Nanobody variants against a bacterial glutamyl-tRNA amidotransferase

The target is a bacterial protein annotated as a glutamyl-tRNA amidotransferase, or possibly one domain of it. The site is mostly helical, with a few loop residues, and mixes aromatic, small and charged side chains.

Target sequence: MDIKEQVQKDRIAALRAGESERKAVLDYVLGEIQKKEKDPHAKGDFAAAILVAYIKSLREFIDSHGAVHPDTADKYTREIGYLAAYLPQQMTDDEIRASAAEIVEAGETRKGLVMKALKEKHGNALDGRRATTVLDAMGLK

Starting nanobody: QLQLVESGGGLVQAGGSMRLSCAASRNVLGYAVGWHRQAPGKQRELVAKIVFFPTFYADSVKGRFTISRDNTKNTVYLQMNSLKVEDTAVYYCAARDVVDGPEYWGQGTQVTVSS

The structures here are computed rather than measured, so read every effect on binding as a prediction. Numbering runs sequentially along each chain and follows no antibody scheme. All substitutions are in the binder, and each variant is built on and compared with the running best, initially the starting nanobody.

Q: In CDR2, binder Lys49 forms a salt bridge with target Glu60, and binder Phe56 rests against target Glu60, Phe61 and His65. What does K49E/F56Y do?

A: Predicted binding is much weaker, and no reliable bound arrangement emerges. Glutamate would plausibly repel the former salt-bridge partner, although the two substitutions cannot be judged separately here.

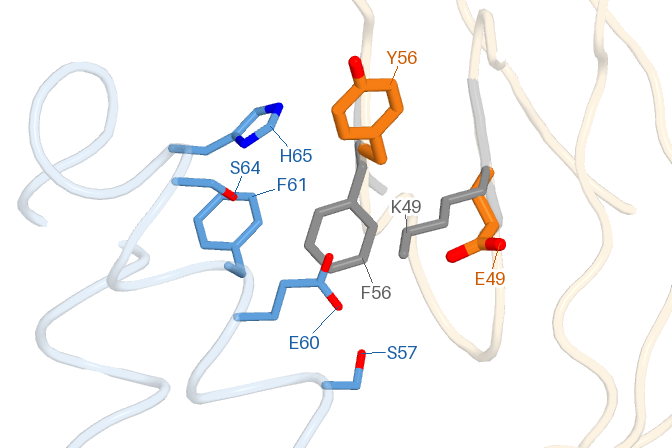
K49E/F56Y is overlaid on the earlier pose near target Glu60, Phe61 and His65, with old side chains gray, new ones orange and target residues blue. Each close-up shows one of several predicted models, with close polar atoms joined by dashes; a bond that most other predictions lack is treated as absent in the text.

Q: Binder Phe52, in CDR2, nestles among target Tyr28, Glu32, Ile50, Ala53 and Tyr54. How does F52M fare?

A: It is predicted to be severely damaging. The nanobody docks differently, with the methionine against target Gly81. A flexible hydrophobic chain apparently cannot stand in for a flat ring among the tyrosines.

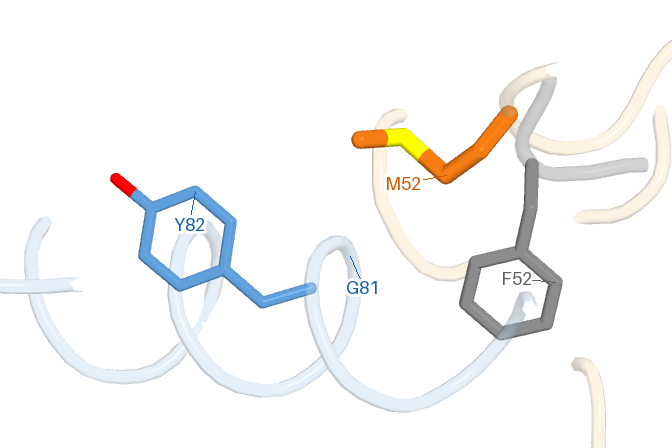
F52M is shown near target Gly81 and Tyr82, with the old binder overlaid on the new pose.

Q: Binder Phe53, in CDR2, contacts target Tyr28 and Tyr54, while binder Phe56 covers target Glu60, Phe61 and His65. What follows from F53V/F56S?

A: Predicted binding is weaker. The pose changes, and neither new residue keeps a consistent contact. Removing two rings probably costs packing surface, but each one's share is unclear.

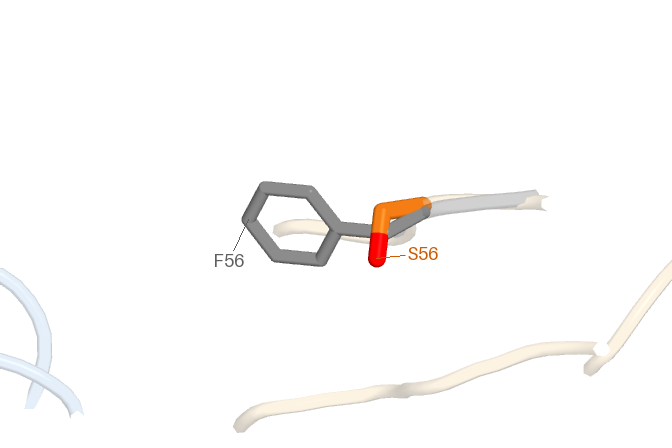
F56S is shown with the old binder overlaid on the new pose and no target residue close enough to draw.

Q: Binder Pro54, in CDR2, sits against target Ser57, Leu58, Phe61 and Tyr76. What happens with P54Y?

A: This variant has far weaker predicted binding and cannot be placed on the target with confidence. Tyrosine is probably too bulky for the space that the compact proline occupies.

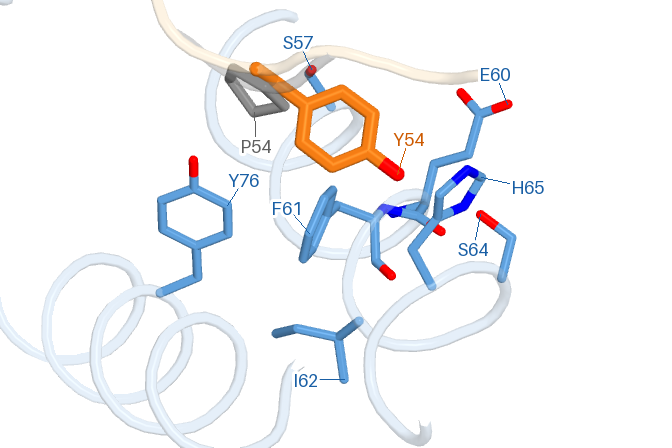
P54Y is overlaid on the earlier pose near target Ser57, Phe61 and Tyr76.

Q: K49V changes only the binder lysine that pairs with target Glu60. What is the effect?

A: The substitution is predicted to be very damaging, and the docking becomes uncertain. Valine adds no repelling charge, which suggests that losing the lysine and its salt bridge is costly in itself.

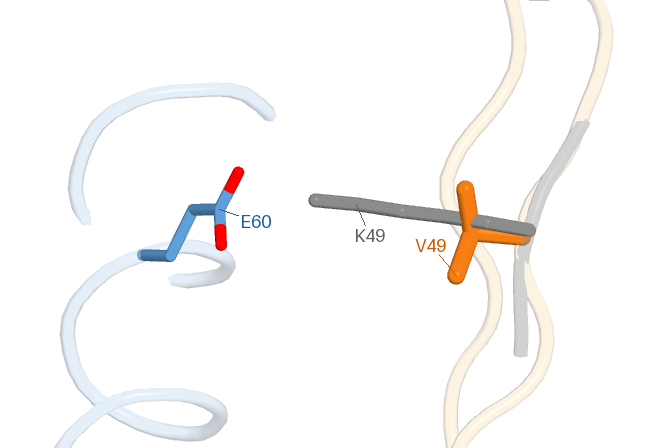
K49V is overlaid on the earlier pose beside target Glu60.

Q: In CDR1, binder Leu29 leans on target Lys35. How does L29N compare?

A: Predicted binding is weaker. The asparagine only grazes target Glu32 and Lys35. Its polar amide may be a poorer partner than leucine for the hydrocarbon stem of the lysine.

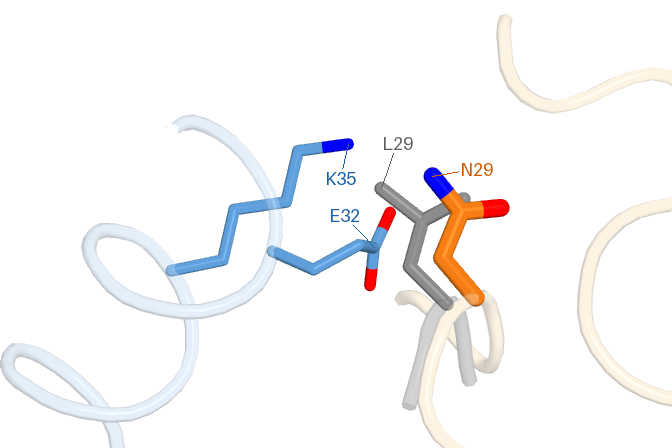
L29N is shown with target Glu32 and Lys35.

Q: Binder Gly30, in CDR1, makes marginal contact with target Glu32 and Lys36. What does G30S bring?

A: It is predicted to be advantageous, and the variant becomes the running best. The serine forms a hydrogen bond with target Lys36. A small hydroxyl side chain seems able to reach that partner without crowding the interface.

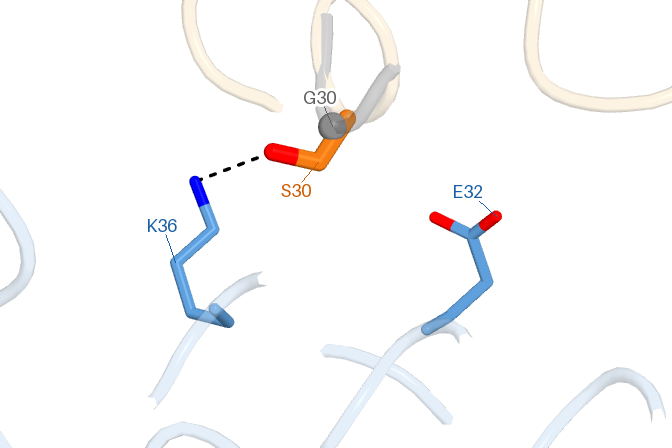
G30S is shown with target Glu32 and Lys36.

Q: With G30S in place, binder Leu29 still lies against target Lys35. What is the result of L29G?

A: Predicted binding is stronger, so L29G joins G30S in the running best. The glycine merely brushes target Glu32. Elsewhere, binder Arg26 gains a salt bridge with target Asp39, while binder Phe52 loses its contact with target Glu32. Glycine may let CDR1 adopt a shape that leucine and asparagine disfavor, although asparagine was tried only without G30S.

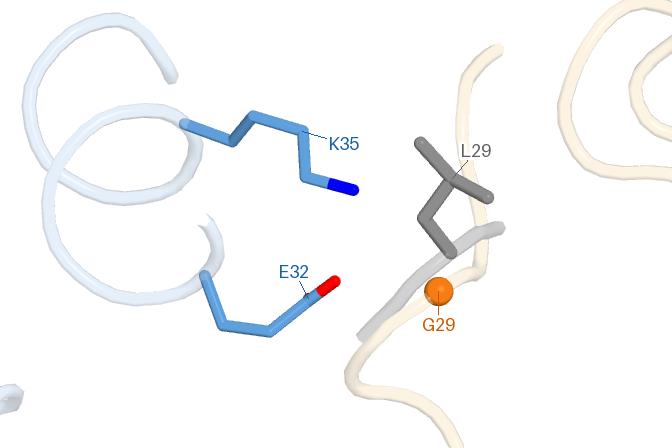
L29G is shown with target Glu32 and Lys35.

Q: Binder Phe52 now touches target Tyr28, Ile50, Ala53 and Tyr54. How does F52K turn out?

A: Predicted binding is much weaker, with no dependable pose. Burying a charge in this largely nonpolar patch is likely unfavorable, and together with F52M the result points to a need for the ring.

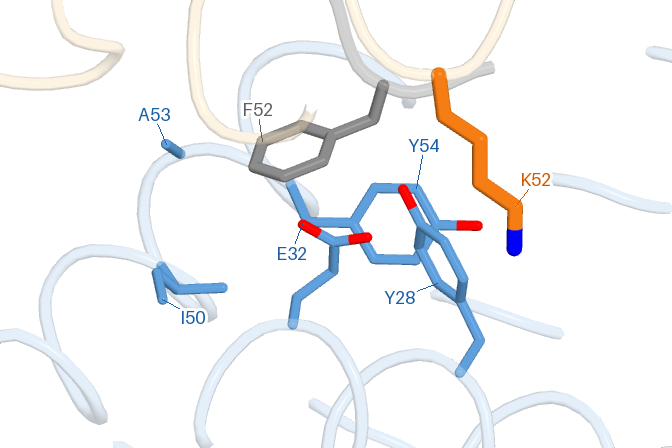
F52K is overlaid on the earlier pose among target Tyr28, Ile50, Ala53 and Tyr54.

Q: Binder Asn27, in CDR1, lightly touches target Lys35, and binder Lys49 pairs with target Glu60. What comes of N27V/K49I?

A: The pair is predicted to be highly damaging. The pose shifts, leaving the valine without a stable partner and the isoleucine against target Phe61 and His65. Binder Arg26, Ser30 and Val51 lose their polar links to target Asp39, Lys36 and Ser57, respectively. Loss of the lysine's salt bridge is a likely cause, given K49V, but N27V may contribute.

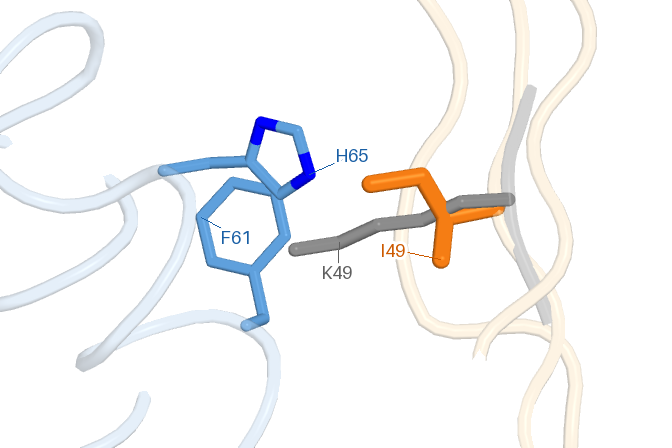
K49I is shown near target Phe61 and His65, with the old binder overlaid on the new pose.

Q: Binder Thr55, in CDR2, skims target Phe61 and His65. What does T55D do?

A: Predicted binding is far weaker. The aspartate hydrogen-bonds to target Ser57 and presses against both it and target Glu60. Binder Val51 loses its backbone hydrogen bond and packing with that serine, binder Phe53 trades target Tyr28 for Ser57 and Leu58, and binder Phe52 regains target Glu32. The new bond seems to displace better interactions, while also putting two acidic side chains close together.

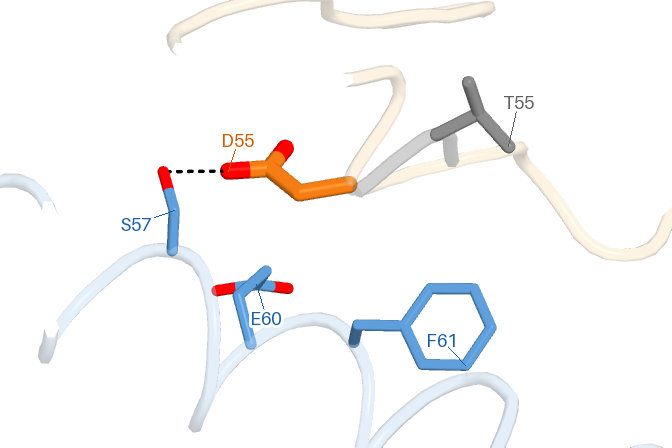
T55D is shown with target Ser57, Glu60 and Phe61.

Q: F56T replaces the binder ring that lies across target Glu60, Phe61 and His65. How does this variant compare?

A: Its predicted binding is weaker. The threonine makes only glancing contact with target Glu60, Ser64 and His65. Binder Arg26 loses its salt bridge, and binder Phe52 and Pro54 lose target Ile50 and Phe61, respectively. New contacts from binder Phe52, Tyr57 and Lys62 apparently do not compensate. Threonine is probably too small to cover this aromatic surface.

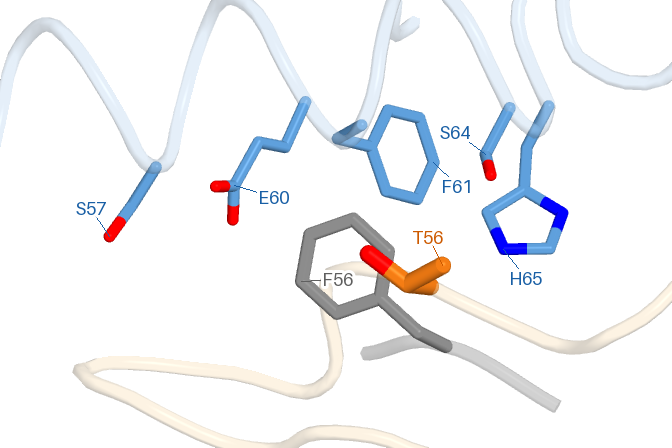
F56T is shown with target Glu60, Phe61, Ser64 and His65.

Q: In CDR3, binder Asp97 forms a salt bridge with target Lys36 but also lies near the like-charged target Asp39. What is the net effect of D97L?

A: It is predicted to be strongly damaging, and no convincing complex forms in the model. The salt bridge presumably matters more than any repulsion relieved by removing the charge.

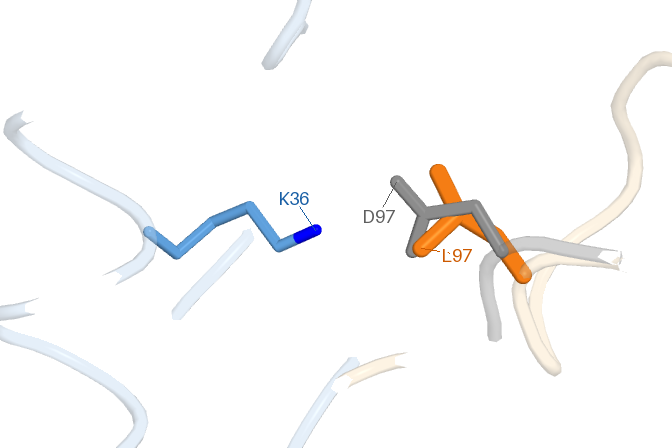
D97L is overlaid on the earlier pose beside target Lys36.

Q: Binder Tyr31, in CDR1, has faint contacts with target Lys36 and Asp39, and binder Phe53 rests on target Tyr28 and Tyr54. What happens with Y31F/F53R?

A: Predicted binding is stronger, and both substitutions enter the running best. Binder Arg53 keeps the contact with target Tyr28 and adds a salt bridge to target Glu79, despite the nearby positive charge of target Lys75. Binder Phe31 only grazes target Lys36, and binder Phe52 regains target Glu32. The new salt bridge is a plausible explanation, but neither substitution is tested alone.

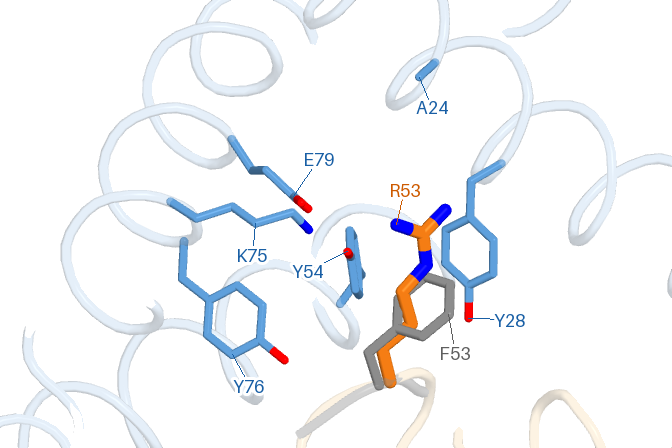
F53R is shown with target Tyr28, Tyr54, Lys75 and Glu79.

Q: Binder Pro54 still contacts target Ser57, Leu58, Phe61 and Tyr76. How does P54V fare?

A: It is predicted to be tolerated, with binding about unchanged, and the running best keeps proline. The valine retains target Phe61 and Tyr76, and binder Arg53 gains a backbone hydrogen bond with target Tyr28. Against that, binder Arg26 loses its salt bridge, binder Val51 its hydrogen bond, and binder Val98 its contact with target Ala53. Unlike tyrosine, valine seems compact enough to fit.

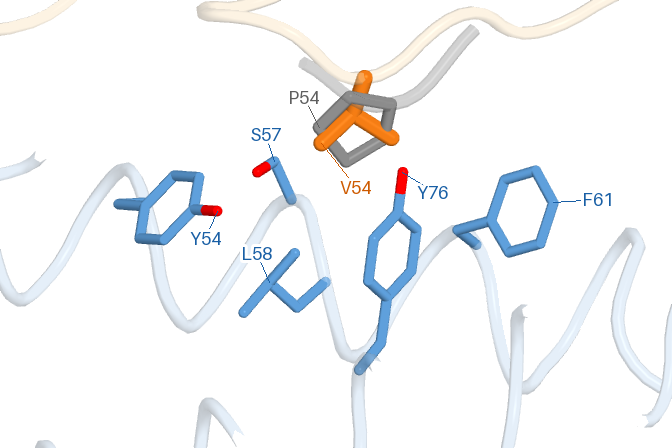
P54V is shown with target Ser57, Leu58, Phe61 and Tyr76.

The best design overall carries L29G/G30S/Y31F/F53R, and its predicted binding is much stronger than that of the start, with a confidently modelled interface.

Final nanobody: QLQLVESGGGLVQAGGSMRLSCAASRNVGSFAVGWHRQAPGKQRELVAKIVFRPTFYADSVKGRFTISRDNTKNTVYLQMNSLKVEDTAVYYCAARDVVDGPEYWGQGTQVTVSS

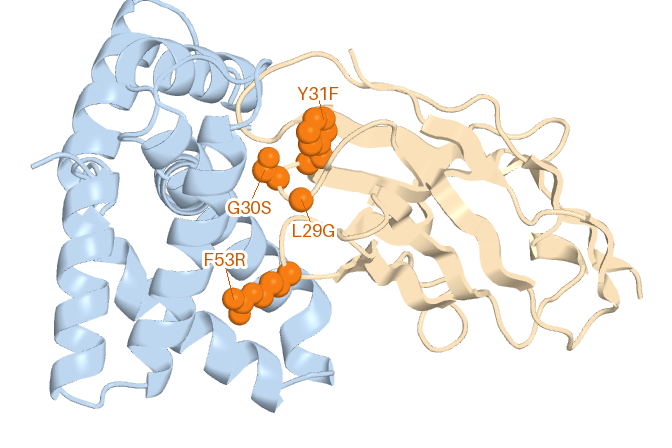
The final complex shows the target in pale blue and the binder in pale orange, with side chains that differ from the start as orange spheres.

The predictions favor an interface centered on the binder's CDR2. It calls for an aromatic ring at position 52 against target Tyr28, Ile50, Ala53 and Tyr54, and another at 56 over target Phe61 and His65. Between them, position 54 suits a compact proline or valine facing target Phe61 and Tyr76. Binder Val51 and Tyr57 add backbone hydrogen bonds, and binder Val98 and Val99 add packing from CDR3, though none of these is varied here.

Around that core, the predictions favor complementary charges, above all binder Lys49 with target Glu60 and binder Asp97 with target Lys36. They also favor glycine at binder position 29, a hydrogen-bonding serine at 30 and, as a pair, phenylalanine at 31 with an arginine at 53 that reaches target Glu79. The binder changes they advise against are removing the charge at 49 or 97, replacing the ring at 52, shrinking the side chain at 56, and placing a bulky residue at 54, aspartate at 55 or asparagine at 29.